# Reshaping a minibinder against a Suppressor of fused domain protein

The target is a Suppressor of fused domain protein from Gammaproteobacteria: MRIIEHAEKHLGAIRQGWKDNESDLGLQVVSFLDCPCETVSTFITLGMSGEALKINETKKVRQELVLSVYSMEIPNLIVSCLMSVCEAIIARGKAALRGEVLPLTDELADRLGFDAVYCTMPVFFDDEFCTYEESSPSTVMVWILPIFESEANYIDANGWESFEDLLEEKDPHLCSLKRDPVA

The starting design is a 72-residue minibinder: FEEYPFDDERREELERVVNPGLRTEEDAETLEEERKLIEELQYGIDPKDPRKLRRKTIYSPEEVRAYLAEVQ

This is the structural model for those sequences.
């Protein structure tokens, strides 16, 4: 099964795509409407997995990024966010691990209303989606959650496990671009 | 970047260009080691600290839908 078939098996039919004509990586973003449920759209990168990224000195993993938001008419900002984060991860050559915080550019941060993204597993989807094992090394789906500087500071001070506990306790609208910070 | 409607022609083009190195039968024995590594990365599982295994990262589809539908 190809990675696109894997994505469609779990997310449904691709709704639309975007490609970066200036990137040597052939990076694309595709969207899924009403995914995982009505009123939510999910966006994934396709092409980031062309690079095996370092976990440590001996181990690598391939990755694609996932971002789920309440549906909007013009999603170009979401696509720009995914493209920008993807390029940053590839440029550093190291996999994005659960618990990591990646800053947004000043322009994206201003327009999006968040300061960074938090990397974790895509908890809205089943475990079979989260790993594409037909690639070598396997491709891991990484959810990038927009977060505020105050939340990034909380993670730095208290650890990512505490931050995820706080998210569960406060139960914010994680697909909302208009949510308030939890920390 | 360039926006495009999605159809069978675009799917075929994506499959040609989006091509993570496919696993061969000779690679199969590394898969179990990869699964263990990925489990640690995705769930924050530390085999030496069972408290990390208590993280509630298991959501039923009904729980996910209920959570996301409450925003409407």
């Amino acid at each position: 099964m190809r990675i696109i078939e894997h994505a469609e098996k779990h997310l449904g039919a691709i709704r639309q795509g975007w490609k970066d004509n200036e990137s040597d990586l052939g990076l694309q973003v595709v969207s899924f409407l009403d995914c995982p449920c009505e009123t939510v759209s999910t966006f994934i990168t396709l092409g980031m997995s062309g690079e095996a990224l370092k976990i440590n000195e001996t181990k690598k993993v391939r990755q694609e990024l996932v971002l789920s938001v309440y549906s909007m008419e013009i999603p170009n900002l979401i696509v720009s966010c995914l493209m920008s984060v993807c390029e940053a991860i590839i440029a550093r050559g190291k996999a994005a691990l659960r618990g990591e915080v990646l800053p947004l550019t000043d322009e994206l941060a201003d327009r999006l209303g968040f300061d960074a993204v938090y990397c974790t597993m895509p908890v809205f989807f089943d475990d079979e989606f989260c790993t594409y094992e037909e690639s070598s090394p396997s491709t891991v789906m990484v959810w990038i959650l927009p977060i505020f500087e105050s939340e990034a500071n909380y993670i730095d001070a208290n650890g990512w496990e505490s931050f995820e506990d706080l998210l569960e306790e406060k139960d914010p609208h994680l697909c909302s671009l208009k949510r308030d910070p939890v920390a | 970047f360039e926006e495009y409607p999605f159809d069978d022609e675009r799917r075929e083009e994506l499959e040609r260009v989006v091509n993570p190195g496919l696993r061969t039968e000779e690679d199969a024995e590394t898969l179990e080691e990869e699964r263990k590594l990925i489990e640690e990365l995705q769930y924050g599982i530390d085999p030496k600290d069972p408290r990390k295994l208590r993280r509630k990262t298991i959501y039923s589809p009904e729980e996910v839908r209920a959570y996301l539908a409450e925003v409407q």

The binder wraps around a broad site. Its N-terminal strand pairs with the target strand around Gly17 and Lys19, and its first helix lies against target Ile4. A loop and the second helix follow the target from Glu133 to Val140, while the last helix reaches target Tyr70 and the loop around Asp171.

All structures and outcomes here are a model's predictions, plausible but untested by experiment. Each mutant is compared with the parent sequence, the best binder so far.

## L22I, E34V and Y67I

Binder Leu22 only grazes the target. Glu34, in the second helix, hydrogen bonds to target Ser138, and Tyr67, in the last, packs against target Phe124 and bonds to the backbone of Pro172 and Leu174.

The mutant greatly underperforms in silico, and the model cannot place it reliably. Valine and isoleucine cannot make those side-chain hydrogen bonds and are less suited to helices, so either helix mutation could be responsible.

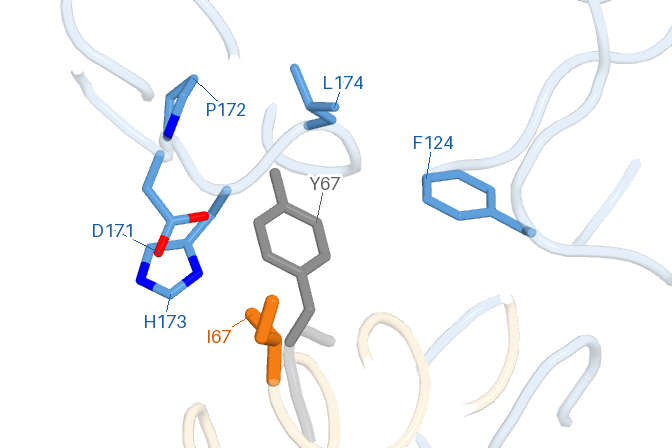
Y67I beside target Phe124 and Asp171 to Leu174, with the old side chain in gray, the new one in orange and target residues in blue. Here and below, any dashes link polar atoms that lie close in one sampled model; the text follows the consensus of the predictions, so the two can differ.

## L41I and E70Y

Leu41, in the binder's second helix, packs against target Ile55 and Leu97. Binder Glu70 sits near the like-charged target Asp171.

In silico, the mutant matches the parent sequence, which stays. Ile41 keeps both partners and adds target Val61, while Tyr70 rests on target His173. Removing the apparent repulsion brings no net benefit in this pair.

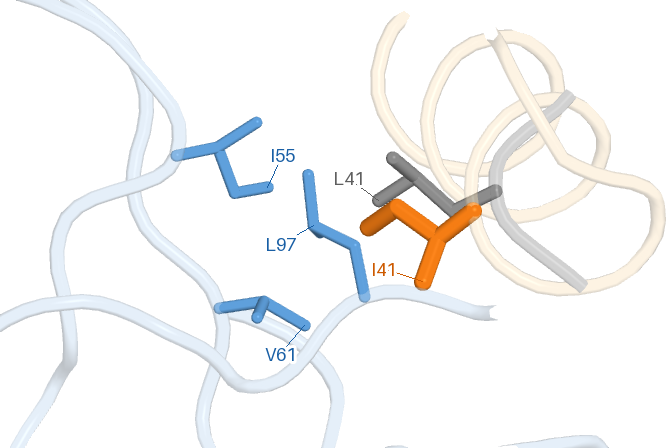
L41I among target Ile55, Val61 and Leu97.

## E34H, L41F and R55H

These mutations replace the binder's Glu34 at target Ser138, Leu41 at target Ile55 and Leu97, and Arg55, a loop residue that hardly reaches the target.

This combination underperforms in silico and yields no trustworthy pose. Histidine may substitute poorly at Ser138, or phenylalanine may crowd its neighbors, but there are no contacts to settle the matter.

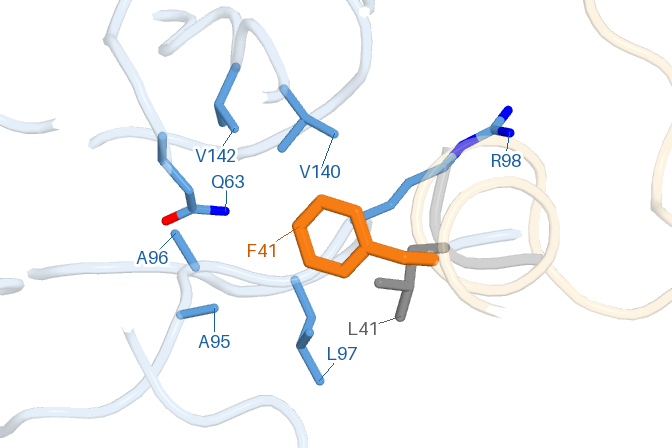
L41F near target Gln63, Leu97, Val140 and Val142.

## E15K and Q42M

Glu15, in the binder's first helix, lies close to target Glu5. Binder Gln42 hydrogen bonds to target Thr131 and, through its backbone, to Arg98.

Performance in silico is essentially unchanged, and neither mutation is kept. Lys15 forms a salt bridge with target Glu5, while Met42 gives up the hydrogen bonds and packs on target Leu97 and Val140. Gain and loss may cancel, or both may be small.

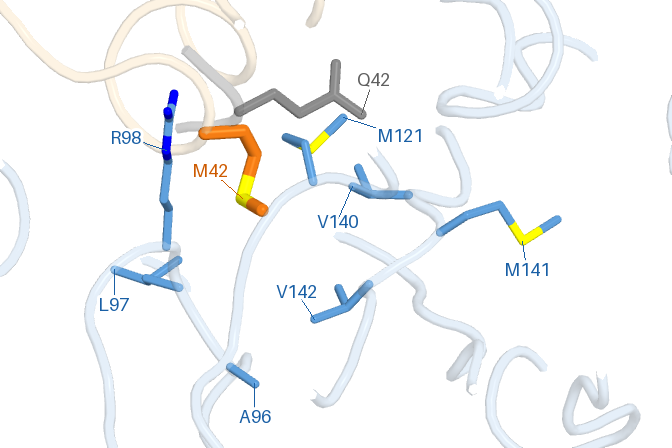
Q42M beside target Leu97, Arg98 and Val140.

## L14A and E34Q

Binder Leu14 packs against target Ile4 and Gln28. Glu34 lies on target Pro137 while bonding to Ser138.

The mutant draws level in silico, leaving the parent sequence in place. Ala14 loses most of its packing, whereas Gln34 bonds to the backbone of target Ser138 and Lys60. Position 34 may therefore need hydrogen bonding more than negative charge.

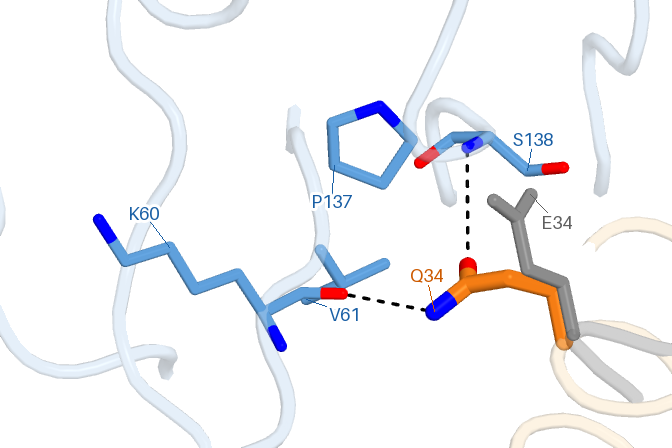
E34Q with target Lys60, Val61, Pro137 and Ser138.

## E2H, G21P and K52R

Glu2, in the binder's strand, pairs with target Lys19 and hydrogen bonds to Asn21. In the binder's loops, Gly21 makes a backbone bond to target Ser136, and Lys52 touches target Glu161.

The mutant outperforms in silico and becomes the parent sequence. His2 preserves the strand pairing, Pro21 keeps the Ser136 bond and adds packing on target Arg62, and Arg52 finds no lasting partner. Proline may also stiffen the loop in its bound shape, although no mutation can be credited alone.

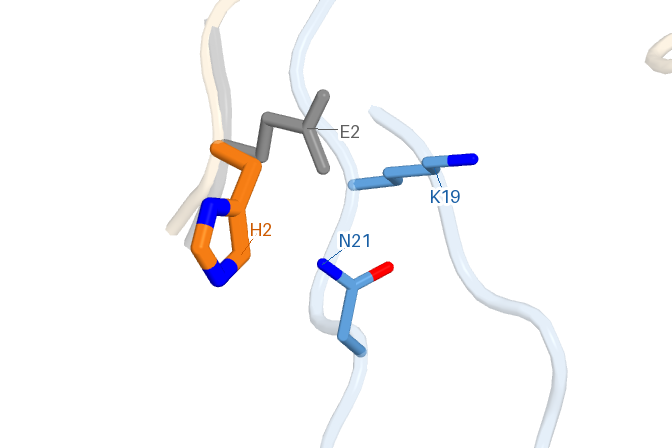
E2H next to target Lys19 and Asn21.

## D27Y and R35H

In the binder's second helix, Asp27 hydrogen bonds to target Ser136, and Arg35 forms a salt bridge with target Glu133.

Together these mutations underperform in silico. Tyr27 merely brushes Ser136, and His35 reaches Glu133 with a hydrogen bond alone. Histidine is shorter than arginine and mostly uncharged, so it probably suits this acidic partner less well.

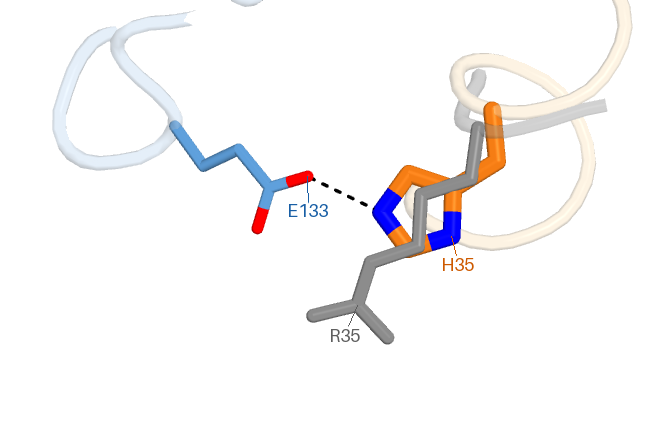
R35H facing target Glu133.

## F1Y and L31M

The binder's terminal Phe1 lies against target Val79, Ser80 and Met83, and also touches Lys19 and Asp20. Binder Leu31 packs on target Glu133.

The mutant underperforms the parent sequence in silico. Both new residues keep the old partners, so the contacts offer no explanation. A tyrosine hydroxyl may be unwelcome on the largely nonpolar patch.

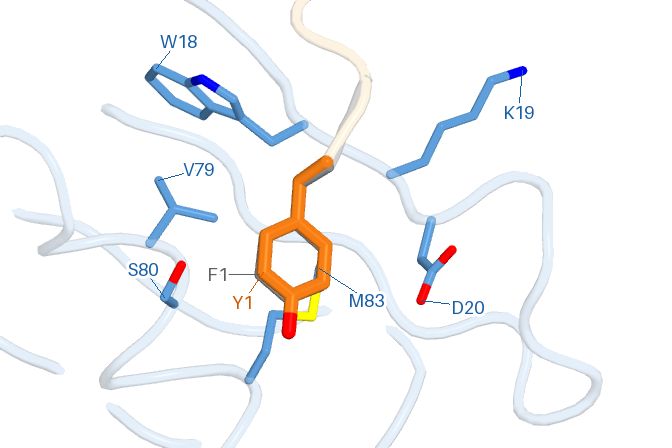
F1Y near target Trp18, Val79, Ser80 and Met83.

## E34F and G44W

Binder Glu34 supplies hydrogen bonds to target Ser138, while Gly44, just past the second helix, skims target Arg98.

In silico, the aromatic pair underperforms. Phe34 packs on target Val61 and Ser138 without hydrogen bonding, and Trp44 reaches target Met121. The added packing apparently fails to repay the lost polar bonds, the lost freedom of glycine, or both.

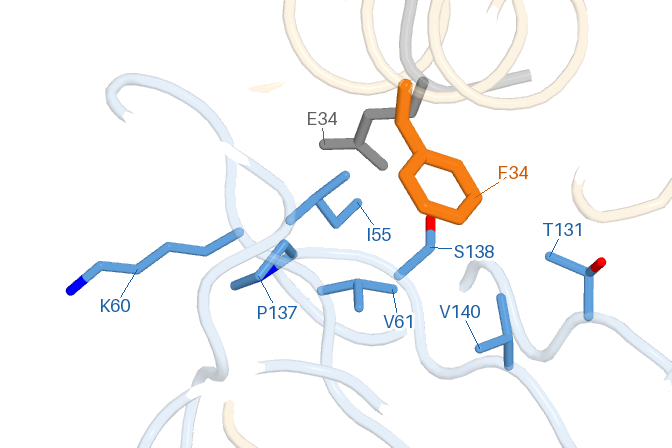
E34F near target Val61, Pro137 and Ser138.

## V64S and R65V

In the binder's last helix, Val64 packs against target Phe124, and Arg65 lightly touches target Cys37.

The mutant neither outperforms nor underperforms in silico and is set aside. Ser64 now meets target Thr39 and Tyr70, while Val65 has no steady partner. This helix seems able to settle in more than one position.

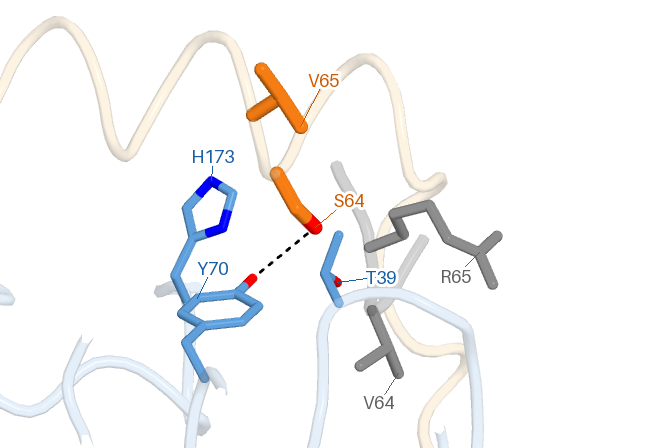
V64S and R65V near target Thr39, Tyr70 and His173, with the old binder laid onto the new pose.

## F1M and V64I

Binder Phe1 covers the patch around target Val79 and Met83, and Val64 rests on target Phe124.

This pair outperforms in silico, giving a new parent sequence. Met1 packs against target Trp18, Val79 and Met83, where a flexible nonpolar chain may fit better than a rigid ring. Ile64 packs on target Tyr70, so the gain could come from either end of the binder.

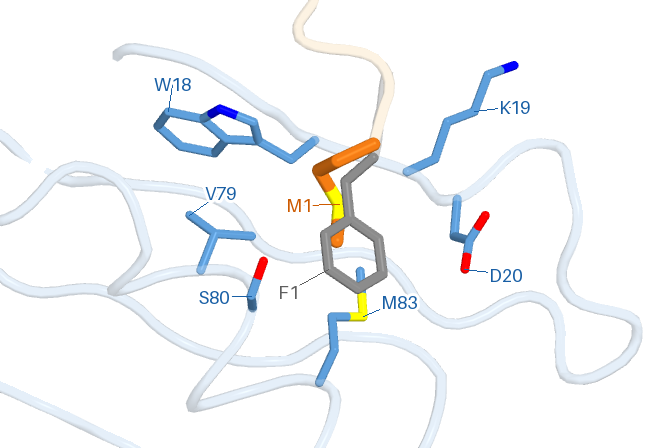
F1M among target Trp18, Val79 and Met83.

## L14I, Y43N and K56E

Binder Leu14 touches target Ile4, Gln28 and Leu46. Tyr43 now packs on target Met121 and bonds to Cys130 and Thr131. Lys56, in the long loop, lies along target Val123 and Phe124 and forms a salt bridge with Asp171.

The mutant underperforms in silico. Ile14 retains its partners, but Asn43 and Glu56 largely lose touch with the target. Shortening the tyrosine and reversing the charge beside an aspartate are the likelier causes.

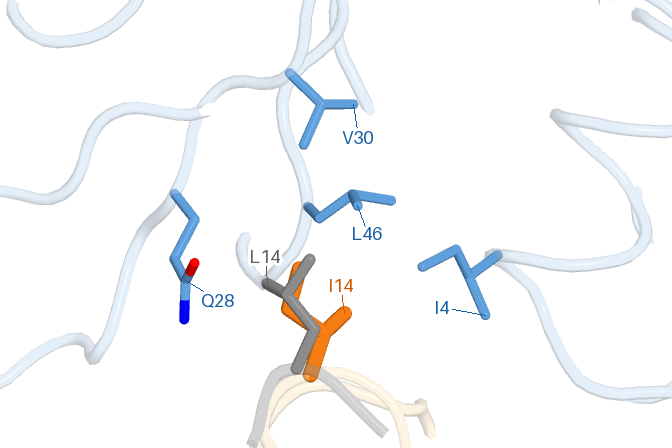
L14I with target Ile4, Gln28, Val30 and Leu46.

## I58W and Y67S

Ile58, in the binder's long loop, packs against target Pro36, Val40 and Phe124. Binder Tyr67 now lies on target Tyr70 and His173 and hydrogen bonds to Ser176.

These changes underperform in silico. Trp58 occupies a different surface, around target Trp143 and Glu164, perhaps because it is too large for the original one. Ser67 keeps only faint contact, probably being too short to replace the ring.

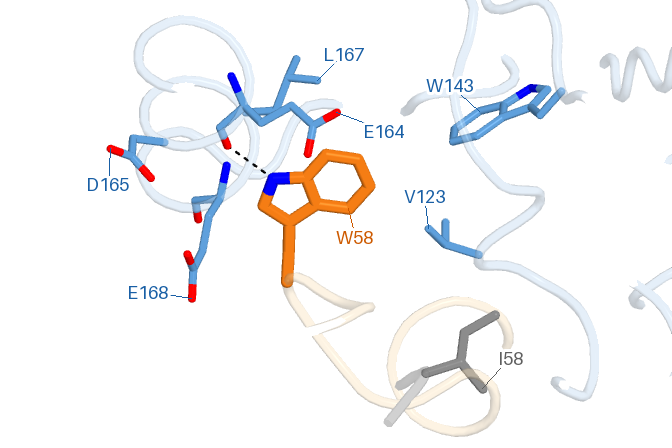
I58W near target Val123, Trp143, Glu164 and Leu167, with the old binder laid onto the new pose.

## E3S, D27P and R51K

Glu3, in the binder's strand, hydrogen bonds to target Gln16 and packs on Trp18. Binder Asp27 bonds to target Ser136, while Arg51 has no regular partner.

In silico, the mutant underperforms by a wide margin. Ser3 keeps only Trp18, and neither Pro27 nor Lys51 holds a contact. Beyond the lost hydrogen bonds, proline may disturb the second helix.

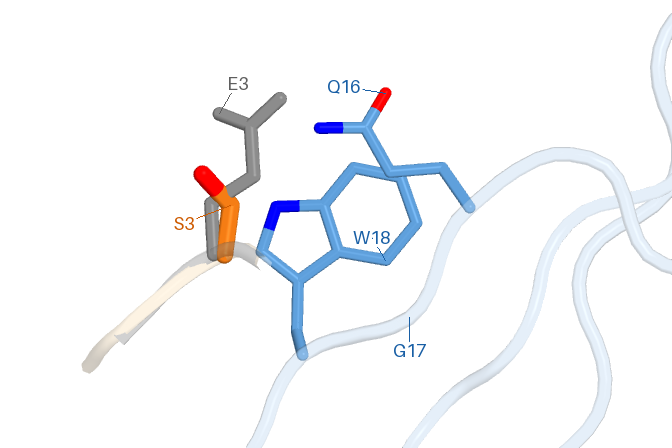
E3S beside target Gln16, Gly17 and Trp18.

## E3Y, N19Y and I58T

Binder Glu3 bonds to target Gln16, and Asn19 to the backbone of target Ile3. Ile58 fills the nonpolar patch at target Pro36, Val40 and Phe124.

The parent sequence stays, as this mutant underperforms in silico. Both tyrosines pack on the target without the former hydrogen bonds, and binder Leu14 loses its contacts. Thr58 disengages, plausibly because it is too small and polar for the patch.

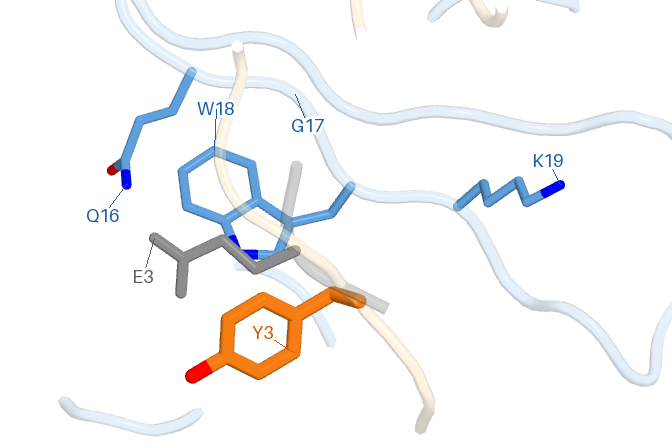
E3Y along the target strand from Gln16 to Lys19.

## Y4F, I38H and L41R

Binder Tyr4 pairs with target Gly17 and hydrogen bonds to Gln28. Ile38 packs on target Val61 and Val140, and Leu41 now touches target Ile55 and Asn56.

The mutant underperforms in silico. Phe4 keeps the strand pairing but lacks the hydroxyl for Gln28, His38 places a polar ring against the valines, and Arg41 retains only Ile55. Each could contribute.

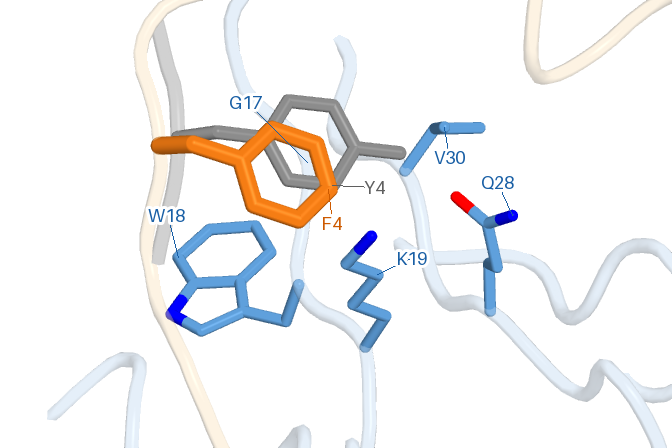
Y4F with target Gly17, Trp18, Lys19 and Gln28.

## R23F and R55Y

Arg23, in a binder loop, hydrogen bonds to target Ser138 and to the backbone from Glu133 to Ser135. Binder Arg55 now bonds to the backbone of target Phe125.

Here the mutant underperforms severely in silico. Phe23 holds only target Glu134, and Tyr55 packs on target Val123 and Trp143. Losing the Arg23 network is the likeliest cause, since phenylalanine has no side-chain donors to offer this polar loop.

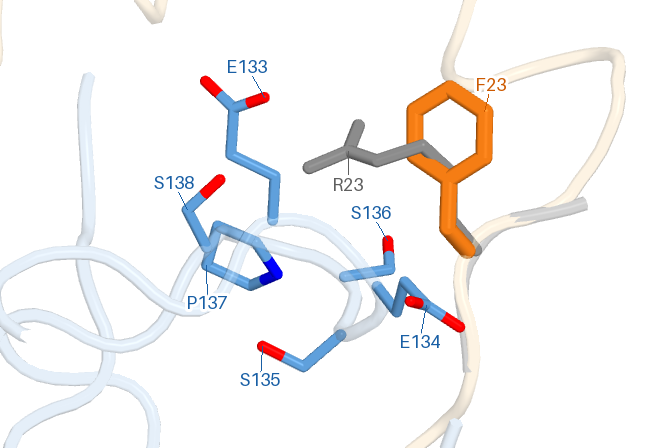
R23F against the target loop from Glu133 to Ser138.

## L41E and Y59H

Binder Leu41 packs on target Ile55 and Asn56. Tyr59, in the long loop, now hydrogen bonds to target Asp171 and touches His173.

The mutant outperforms in silico and replaces the parent sequence. Glu41 keeps its packing and adds a hydrogen bond to Asn56, suggesting that this edge accepts a polar tip. His59 retains the bond to the Asp171 backbone and packs on Asp171 and His173. Their separate contributions are unknown.

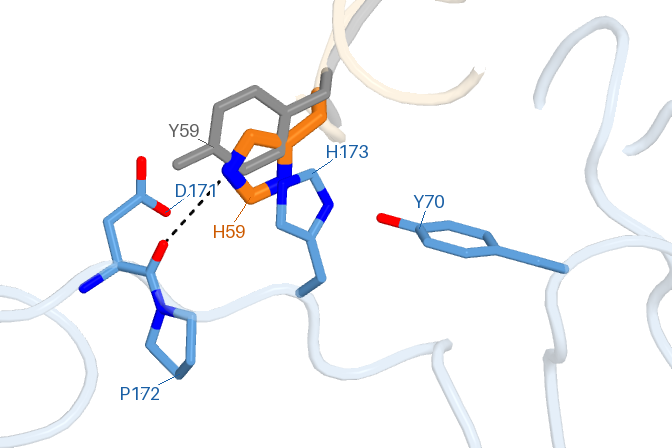
Y59H near target Tyr70, Asp171, Pro172 and His173.

## The final design

The best design carries F1M, E2H, G21P, L41E, K52R, Y59H and V64I. It far outperforms the starting design in silico, and its interface is predicted with confidence.

Its sequence is: MHEYPFDDERREELERVVNPPLRTEEDAETLEEERKLIEEEQYGIDPKDPRRLRRKTIHSPEEIRAYLAEVQ

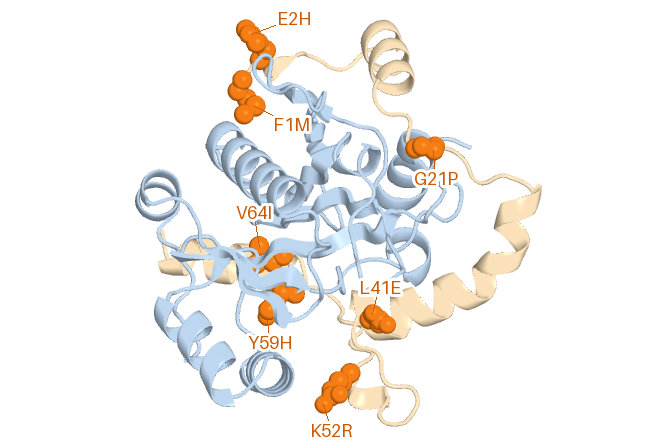
The final complex, with the target in pale blue, the binder in pale orange and side chains that differ from the start as orange spheres.

## What the predictions favor

Every mutant combines mutations, so preferences at single positions are inferences. The predictions favor a binder strand paired with target Gly17 and Lys19, with Glu3 bonding to target Gln16 and Tyr4 to Gln28. Along the target's polar loop from Glu133 to Ser138, they favor binder Arg23, Asp27, Arg35 and glutamate or glutamine at 34, with Pro21 in the adjoining turn.

Nonpolar patches appear to need a matched size: binder Met1 at target Trp18, Val79 and Met83, Ile38 at the target valines, Ile58 at target Phe124, and Ile64 at target Tyr70. Binder Tyr43 and Tyr67 combine packing with hydrogen bonding, Lys56 and His59 engage target Asp171, and Glu41 suits target Asn56.

The predictions disfavor trading hydrogen-bonding side chains along the polar loop for nonpolar bulk, shrinking Tyr43 or Tyr67, placing tryptophan or threonine at 58, reversing the charge at 56, and putting proline at 27 in the second helix.